# A nanobody against a GntR family regulator

The target was a GntR family transcriptional regulator from Verrucomicrobiaceae, possibly a single domain of it.

Target sequence: MLPFRFQILDGIPVSDQLVKAVQRAVLTGELAAGEKFPSVRVLAQELRISPTTAHKAVLELRDSGFLATRPGAGMVVVTPVGGSREQLVAQLIPACRDLLRQASLLGLTPDETLDAVRRALSEKP

Starting nanobody, numbered sequentially: QVQLVESGGGVVQAGGSLRLSCAASGSTDNIAEWAWYRQAPGNVRRLVAAIEIILEGINYEDSVRGRFTISRDNAENTVSLQMNSLKPEDTAIYYCNVWQLGPDGETGGDSWGQGTQVTVSS

Backbone model:
Amino acid sequence: MLPFRFQILDGIPVSDQLVKAVQRAVLTGELAAGEKFPSVRVLAQELRISPTTAHKAVLELRDSGFLATRPGAGMVVVTPVGGSREQLVAQLIPACRDLLRQASLLGLTPDETLDAVRRALSEKP
Amino acid sequence: QVQLVESGGGVVQAGGSLRLSCAASGSTDNIAEWAWYRQAPGNVRRLVAAIEIILEGINYEDSVRGRFTISRDNAENTVSLQMNSLKPEDTAIYYCNVWQLGPDGETGGDSWGQGTQVTVSS
Repeated sequence: MLPFRFQILDGIPVSDQLVKAVQRAVLTGELAAGEKFPSVRVLAQELRISPTTAHKAVLELRDSGFLATRPGAGMVVVTPVGGSREQLVAQLIPACRDLLRQASLLGLTPDETLDAVRRALSEKP
Repeated sequence: QVQLVESGGGVVQAGGSLRLSCAASGSTDNIAEWAWYRQAPGNVRRLVAAIEIILEGINYEDSVRGRFTISRDNAENTVSLQMNSLKPEDTAIYYCNVWQLGPDGETGGDSWGQGTQVTVSS
């Protein structure tokens, strides 16, 4: 059983999805600092993904500061340096850039784009 | 495939020590993890200690940390488990395990030893 929620979506590389799911879980507190993280073997088995895919995701998480090796405990969750709220906001920036690009293709000003976001916020999914 | 042979099990008094050994032979390429598991009567097989080769991590079950030490010898393709300060609750069948990647890394597979009994008397 994995200590975080993860649902695979078609059309997106699985390793990228896994990396983002773990990063979100750490930044939101779903995964606590110091918590043991599953091995590559456990990830491959539980998610039914190749060992290479699982290994790639774990290396990326370690290299980006979300996992670290701890003696006797294998890989553990760590909190990246910096404020967690700022890191959560930073994760939105690529999506915001895509929104602004699409708005520009439609001929909308940045203000009109912000108004669209406000309207979406006032409407429930 | 990999063949695994365990040795070193036996009966020991509480507080005593045992050293388990596991030798691997056959197709030993691409081993990604060496592990010891144990299975107590009426329970499922559970991880005791593991060495992850690529990530260079060693992991212990919480109840054995500080008492057990896993180590491997690359030259002899052997993994060992030094078990100190043994307790009656350590009584179990201990299994050597390797997890081995296929040539392209798209698959992984387990090989298991036959198990060796460890009995700790009070």

All structures and outcomes here were computed by structure prediction, and none was measured in an assay.

## CDR2 and target residues 72–74

The first variant was G57A/G108A. In the binder, G57 of CDR2 had no stable target contact, and G108 of CDR3 only grazed target P51. With the starting design as the baseline, the pair raised predicted affinity greatly and was carried forward. A57 now rested against target G74, while A108 still only grazed P51. The added packing may have helped, as may the stiffening of both loops, since alanine allows fewer backbone conformations than glycine.

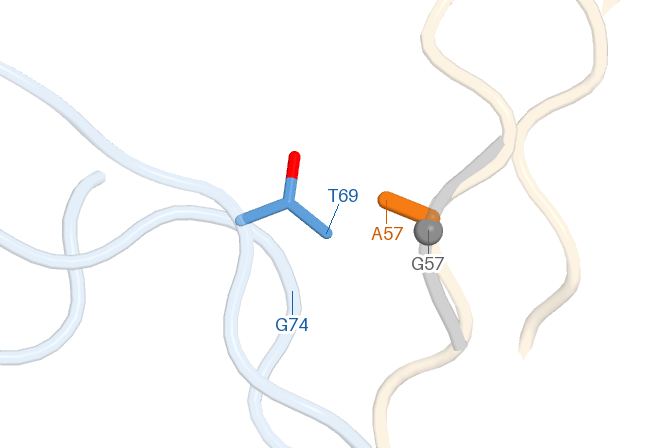
G57A beside target T69 and G74, with the old side chain in gray, the new one in orange and target residues in blue. Here and below, any dashes link polar atoms that lie close in one sampled model; the text follows the consensus of the predictions, so the two can differ.

I58L/E106D changed a CDR2 residue whose backbone hydrogen-bonded to target G72, A73 and G74, and a CDR3 glutamate that packed and hydrogen-bonded against target S50. The pair seemed to hurt modelled binding and was dropped. L58 lost the G72 bond, and D106 only brushed S50 and P51. Aspartate, a methylene shorter, was probably unable to reach as far, though either loss could have mattered.

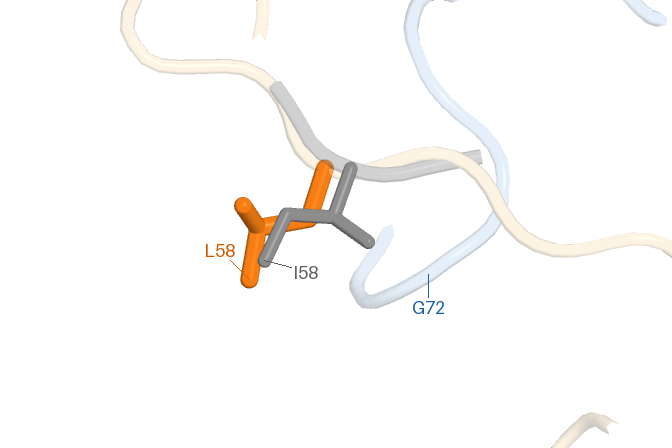
I58L near target G72.

A32L/I58H altered the same backbone-bonded isoleucine along with A32, a CDR1 residue with no lasting contact. When these mutations were introduced into the baseline, predicted binding weakened. L32 reached target P51, but H58 lacked the G72 bond, binder N59 left target A73, and binder G105 lost its bond to the backbone of target T52. The new packing apparently did not offset these losses.

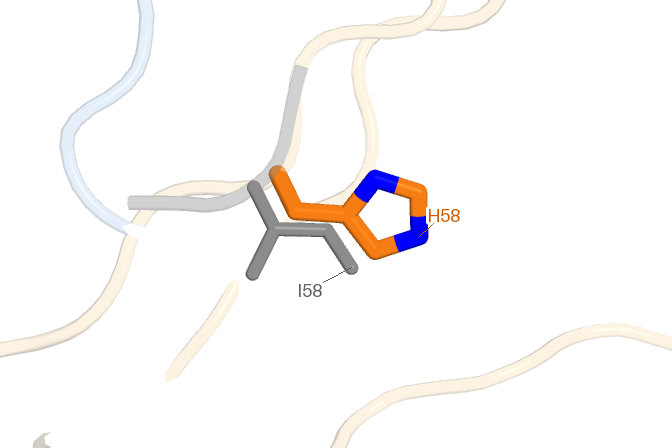
I58H in the A32L/I58H variant, with no target residue near enough to draw.

I54E/I58H paired that histidine with a change at binder I54, which lay against target H55. Predicted affinity went down, and the baseline stayed. E54 only skimmed target H55, L59 and R62, the G72 bond was again absent, and binder Y60 lost its backbone bond to target K36. I58H was a possible common cause in this setting, but it had not been tested alone.

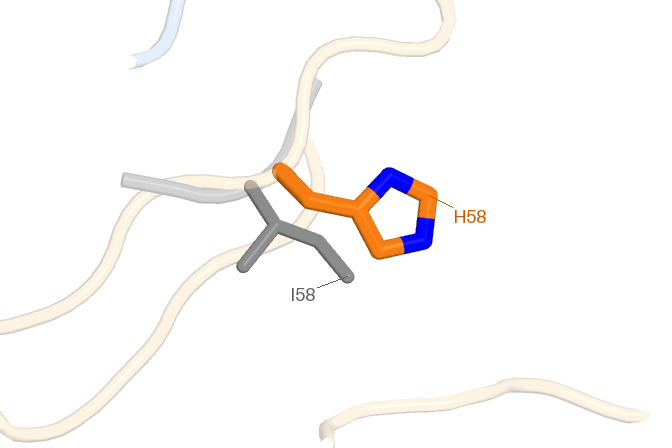
I58H in the I54E/I58H variant, with no target residue within drawing distance.

## Around the target's H55 helix

A32L/I54E replaced the noncontacting alanine and the isoleucine on target H55, leaving binder I58 in place. Computed binding strength seemed higher than for the baseline, and both mutations were kept. L32 packed against H55, while E54 lay along target H55 and L59 and hydrogen-bonded to R62 through backbone. Binder E52 gained a bond to the backbone of target V40, L55 a backbone bond to R62, and A57 a contact with M75.

A closer fit along the helix plausibly outweighed the loss of binder Y60's bond and D62's salt bridge to target K36, and of N97's bond to target R41. Each mutation had earlier appeared in an unsuccessful pair, so its value seemed to depend on its companions.

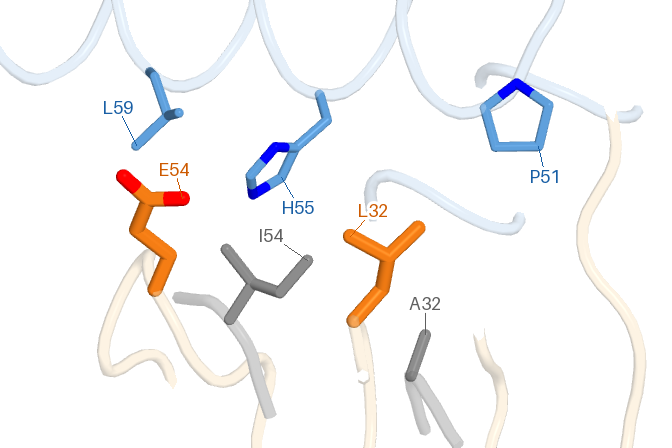
I54E and A32L with target P51, H55 and L59.

L32N/N59D changed the leucine on target H55 and an asparagine that hydrogen-bonded to target K36 and touched A73. Overall, it pushed predicted binding downward and was discarded. D59 formed a salt bridge with K36, but N32 made no stable contact, and binder E52 and E54 lost their bonds to target V40 and R62. Hydrogen bonds gained elsewhere did not compensate, suggesting that the fit around the helix mattered more than an added charge pair.

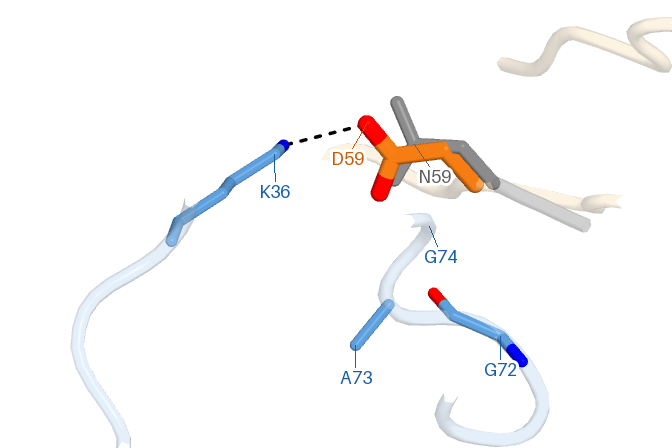
N59D with target K36, G72, A73 and G74.

W34M/I58H combined a change at W34, which had no stable target contact, with another at I58, by then backbone-bonded only to target A73 and G74. Against the baseline, the pair raised predicted affinity and was adopted. M34 also stayed clear of the target, and H58 kept only the G74 bond. Binder L55 gained packing on target M75 but lost its R62 bond, while A57 left M75 and N59 left A73. These contacts did not explain the gain, but histidine at 58 was evidently acceptable in this background.

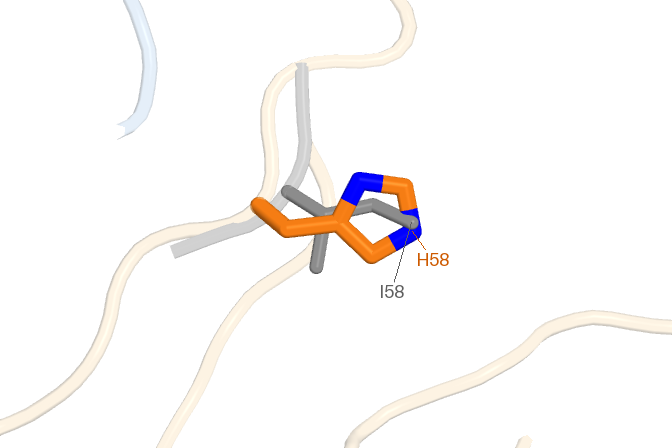
I58H in the W34M/I58H variant, with no target residue close enough to show.

## The surfaces around target P51 and V58

H58W/W99D replaced the histidine bonded to target G74 and a CDR3 tryptophan that covered target V40, R41 and P51. The pair seemed to hurt predicted binding severely and was rejected. No reliable bound arrangement emerged, so new contacts could not be assigned. Aspartate could in principle pair with R41, but it probably could not replace a broad aromatic surface. The bulk of W58 may also have contributed.

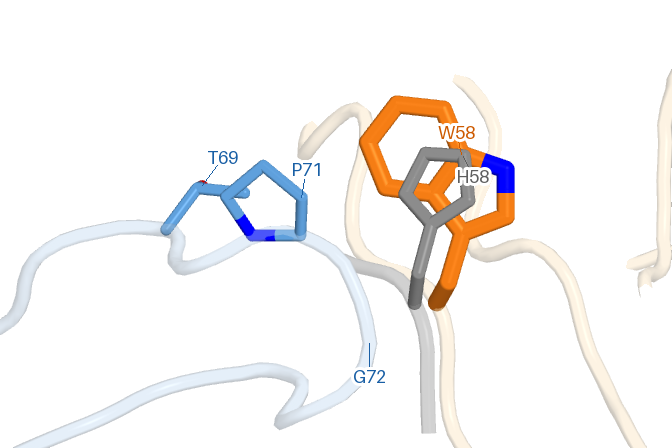
H58W with target T69, P71 and G72.

L55M/L101S altered two binder leucines: L55 sat among target V58, L59, R62 and M75, and L101 lay on P51. When both mutations were introduced, modelled binding was greatly weakened. M55 remained well packed, trading L59 for T69, whereas S101 had no stable contact. Although binder G105 regained its bond to the backbone of target T52, losing nonpolar cover over the proline ring was the likelier cause.

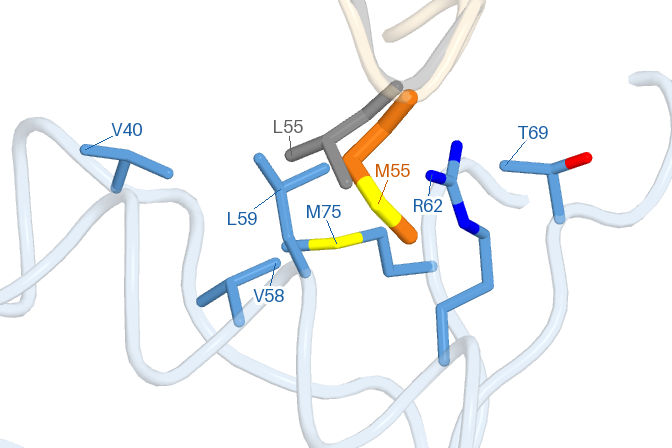
L55M among target V40, V58, L59, R62, T69 and M75.

L32I/L55Q changed the leucine on target H55 and, again, the one beside V58. Predicted affinity went down, leaving the baseline in place. I32 left H55 and only grazed target V40 and P51. Q55 still contacted V58, L59 and M75 and gained a backbone bond to T69, but lost R62. Isoleucine's branching near the backbone may have spoiled its reach, and a polar amide probably suited the largely hydrophobic patch less well.

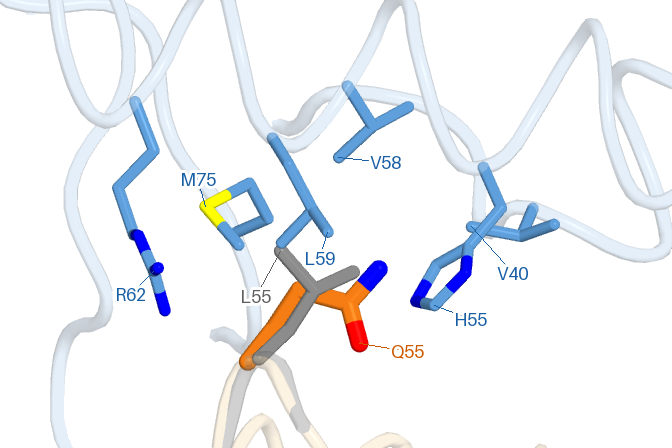
L55Q among target V40, H55, V58, L59, R62 and M75.

E54V/L101S replaced the glutamate that engaged target H55, L59 and R62, together with the leucine on P51. Computed binding strength seemed far lower than for the baseline, and neither mutation was kept. V54 touched only H55, S101 again made no stable contact, and binder L32 shifted from H55 to P51. A second large drop with L101S strengthened the case for leucine there, although the shorter V54 had also given up contacts.

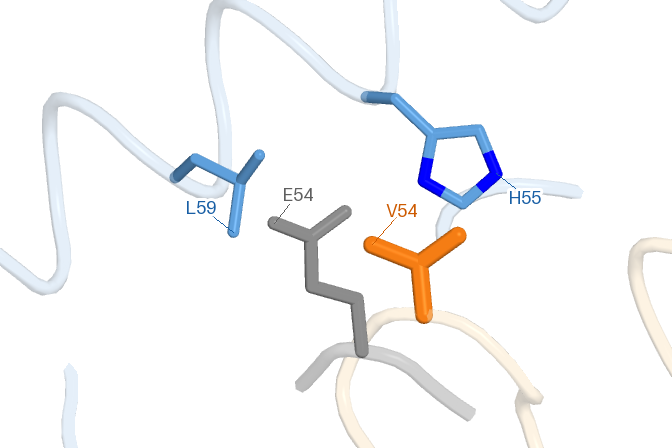
E54V beside target H55 and L59.

## The flank at target V40 and R41

E52K/N97A changed binder E52, which lay against target S39 and hydrogen-bonded to the V40 backbone, and N97, which only brushed R41. Together they pushed predicted binding sharply downward, and no dependable complex was modelled. The charge reversal was the likelier cause: a carboxylate can accept a hydrogen bond from a backbone amide, whereas lysine cannot and would bring positive charge near R41.

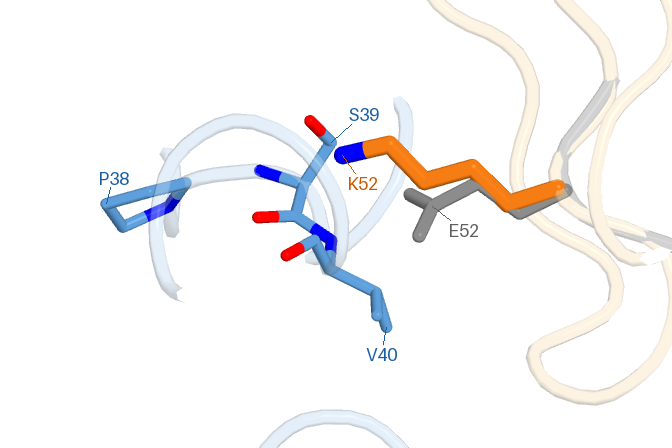
E52K laid onto the earlier design's pose, with target P38, S39 and V40.

E33W/L55I replaced a CDR1 glutamate salt-bridged to target R41 and the leucine beside target V58. Relative to the baseline, it lowered predicted affinity and was set aside. W33 packed on R41 but could not supply a countercharge. I55 touched target V40, H55, V58, L59 and M75 and bonded to R62 through its backbone. That broad contact pointed toward the lost salt bridge as the cause, though isoleucine may also have fitted less comfortably.

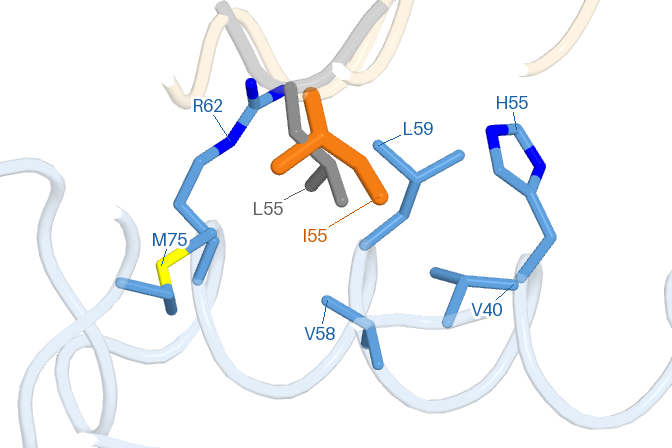
L55I among target V40, H55, V58, L59, R62 and M75.

L55K/D110H altered the same leucine and a CDR3 aspartate that also formed a salt bridge with target R41. The pair seemed to hurt predicted binding badly, and its placement on the target was too uncertain to interpret. Lysine would put positive charge in a hydrophobic patch beside target R62, and histidine would remove a countercharge for R41. Either might have been enough.

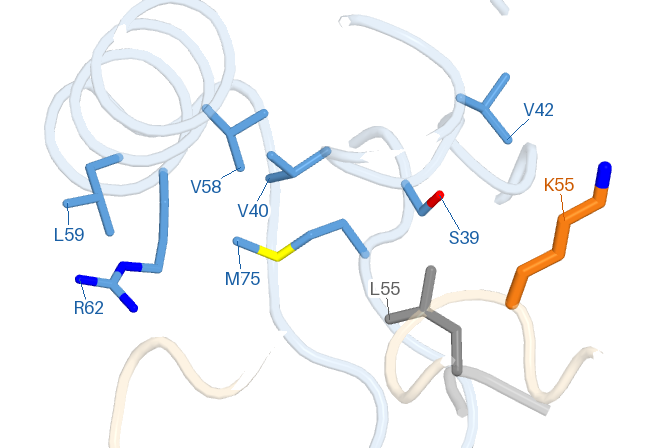
L55K with target S39, V40, V42, V58, L59, R62 and M75.

A108P/D110Y changed binder A108, by then packed on target P51, and the same salt-bridging aspartate. When these were introduced into the baseline, predicted binding was greatly weakened, again without a trustworthy pose. The repeated collapse on replacing D110 was consistent with a need for its charge, although proline may also have distorted CDR3.

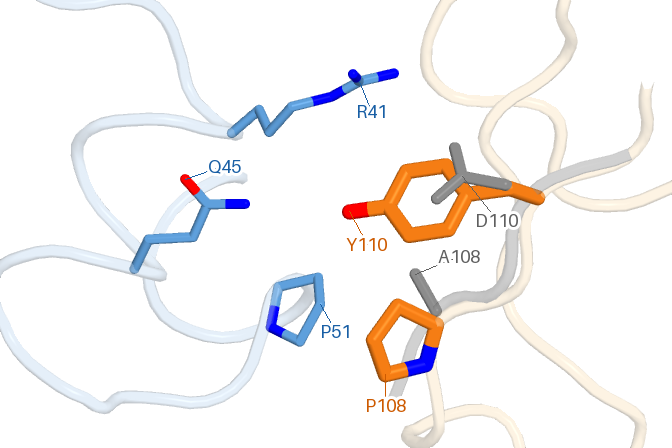
D110Y and A108P with target R41, Q45 and P51.

## The interface as a whole

The best design carried A32L/W34M/I54E/G57A/I58H/G108A. It was predicted to bind far better than the start, with moderate confidence in the modelled interface.

Final sequence: QVQLVESGGGVVQAGGSLRLSCAASGSTDNILEMAWYRQAPGNVRRLVAAIEIELEAHNYEDSVRGRFTISRDNAENTVSLQMNSLKPEDTAIYYCNVWQLGPDGETAGDSWGQGTQVTVSS

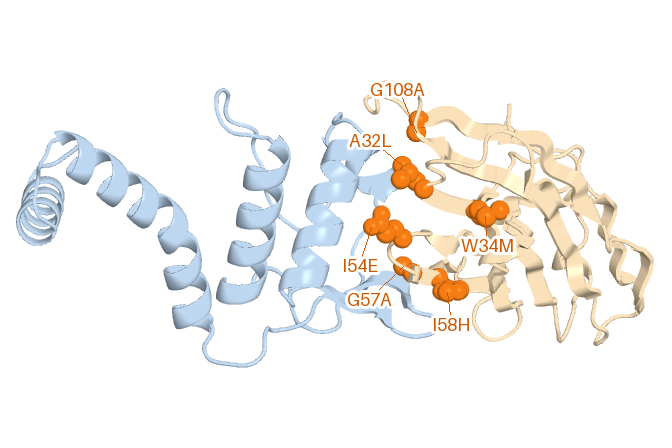
The whole final complex, with the target in pale blue, the binder in pale orange and side chains that differ from the start as orange spheres.

Because mutations always came in pairs, individual roles remained inferences. The predictions favored acidic binder residues at 33 and 110 for target R41, and glutamate at 52 for the V40 backbone. They favored nonpolar cover over target P51 from W99, L101 and A108. Along the target helix, they preferred L32 against H55, the long E54 across H55 and L59, and leucine at 55 among V58, L59, R62 and M75. A small A57 suited target G74, while position 58 bonded through its backbone and had no consistently preferred side chain.

The predictions argued against removing the acids around target R41, placing lysine at binder positions 52 or 55, and putting small polar residues at 32, 99 or 101. Salt bridges to target K36 appeared dispensable, and were no substitute for the fit along the helix.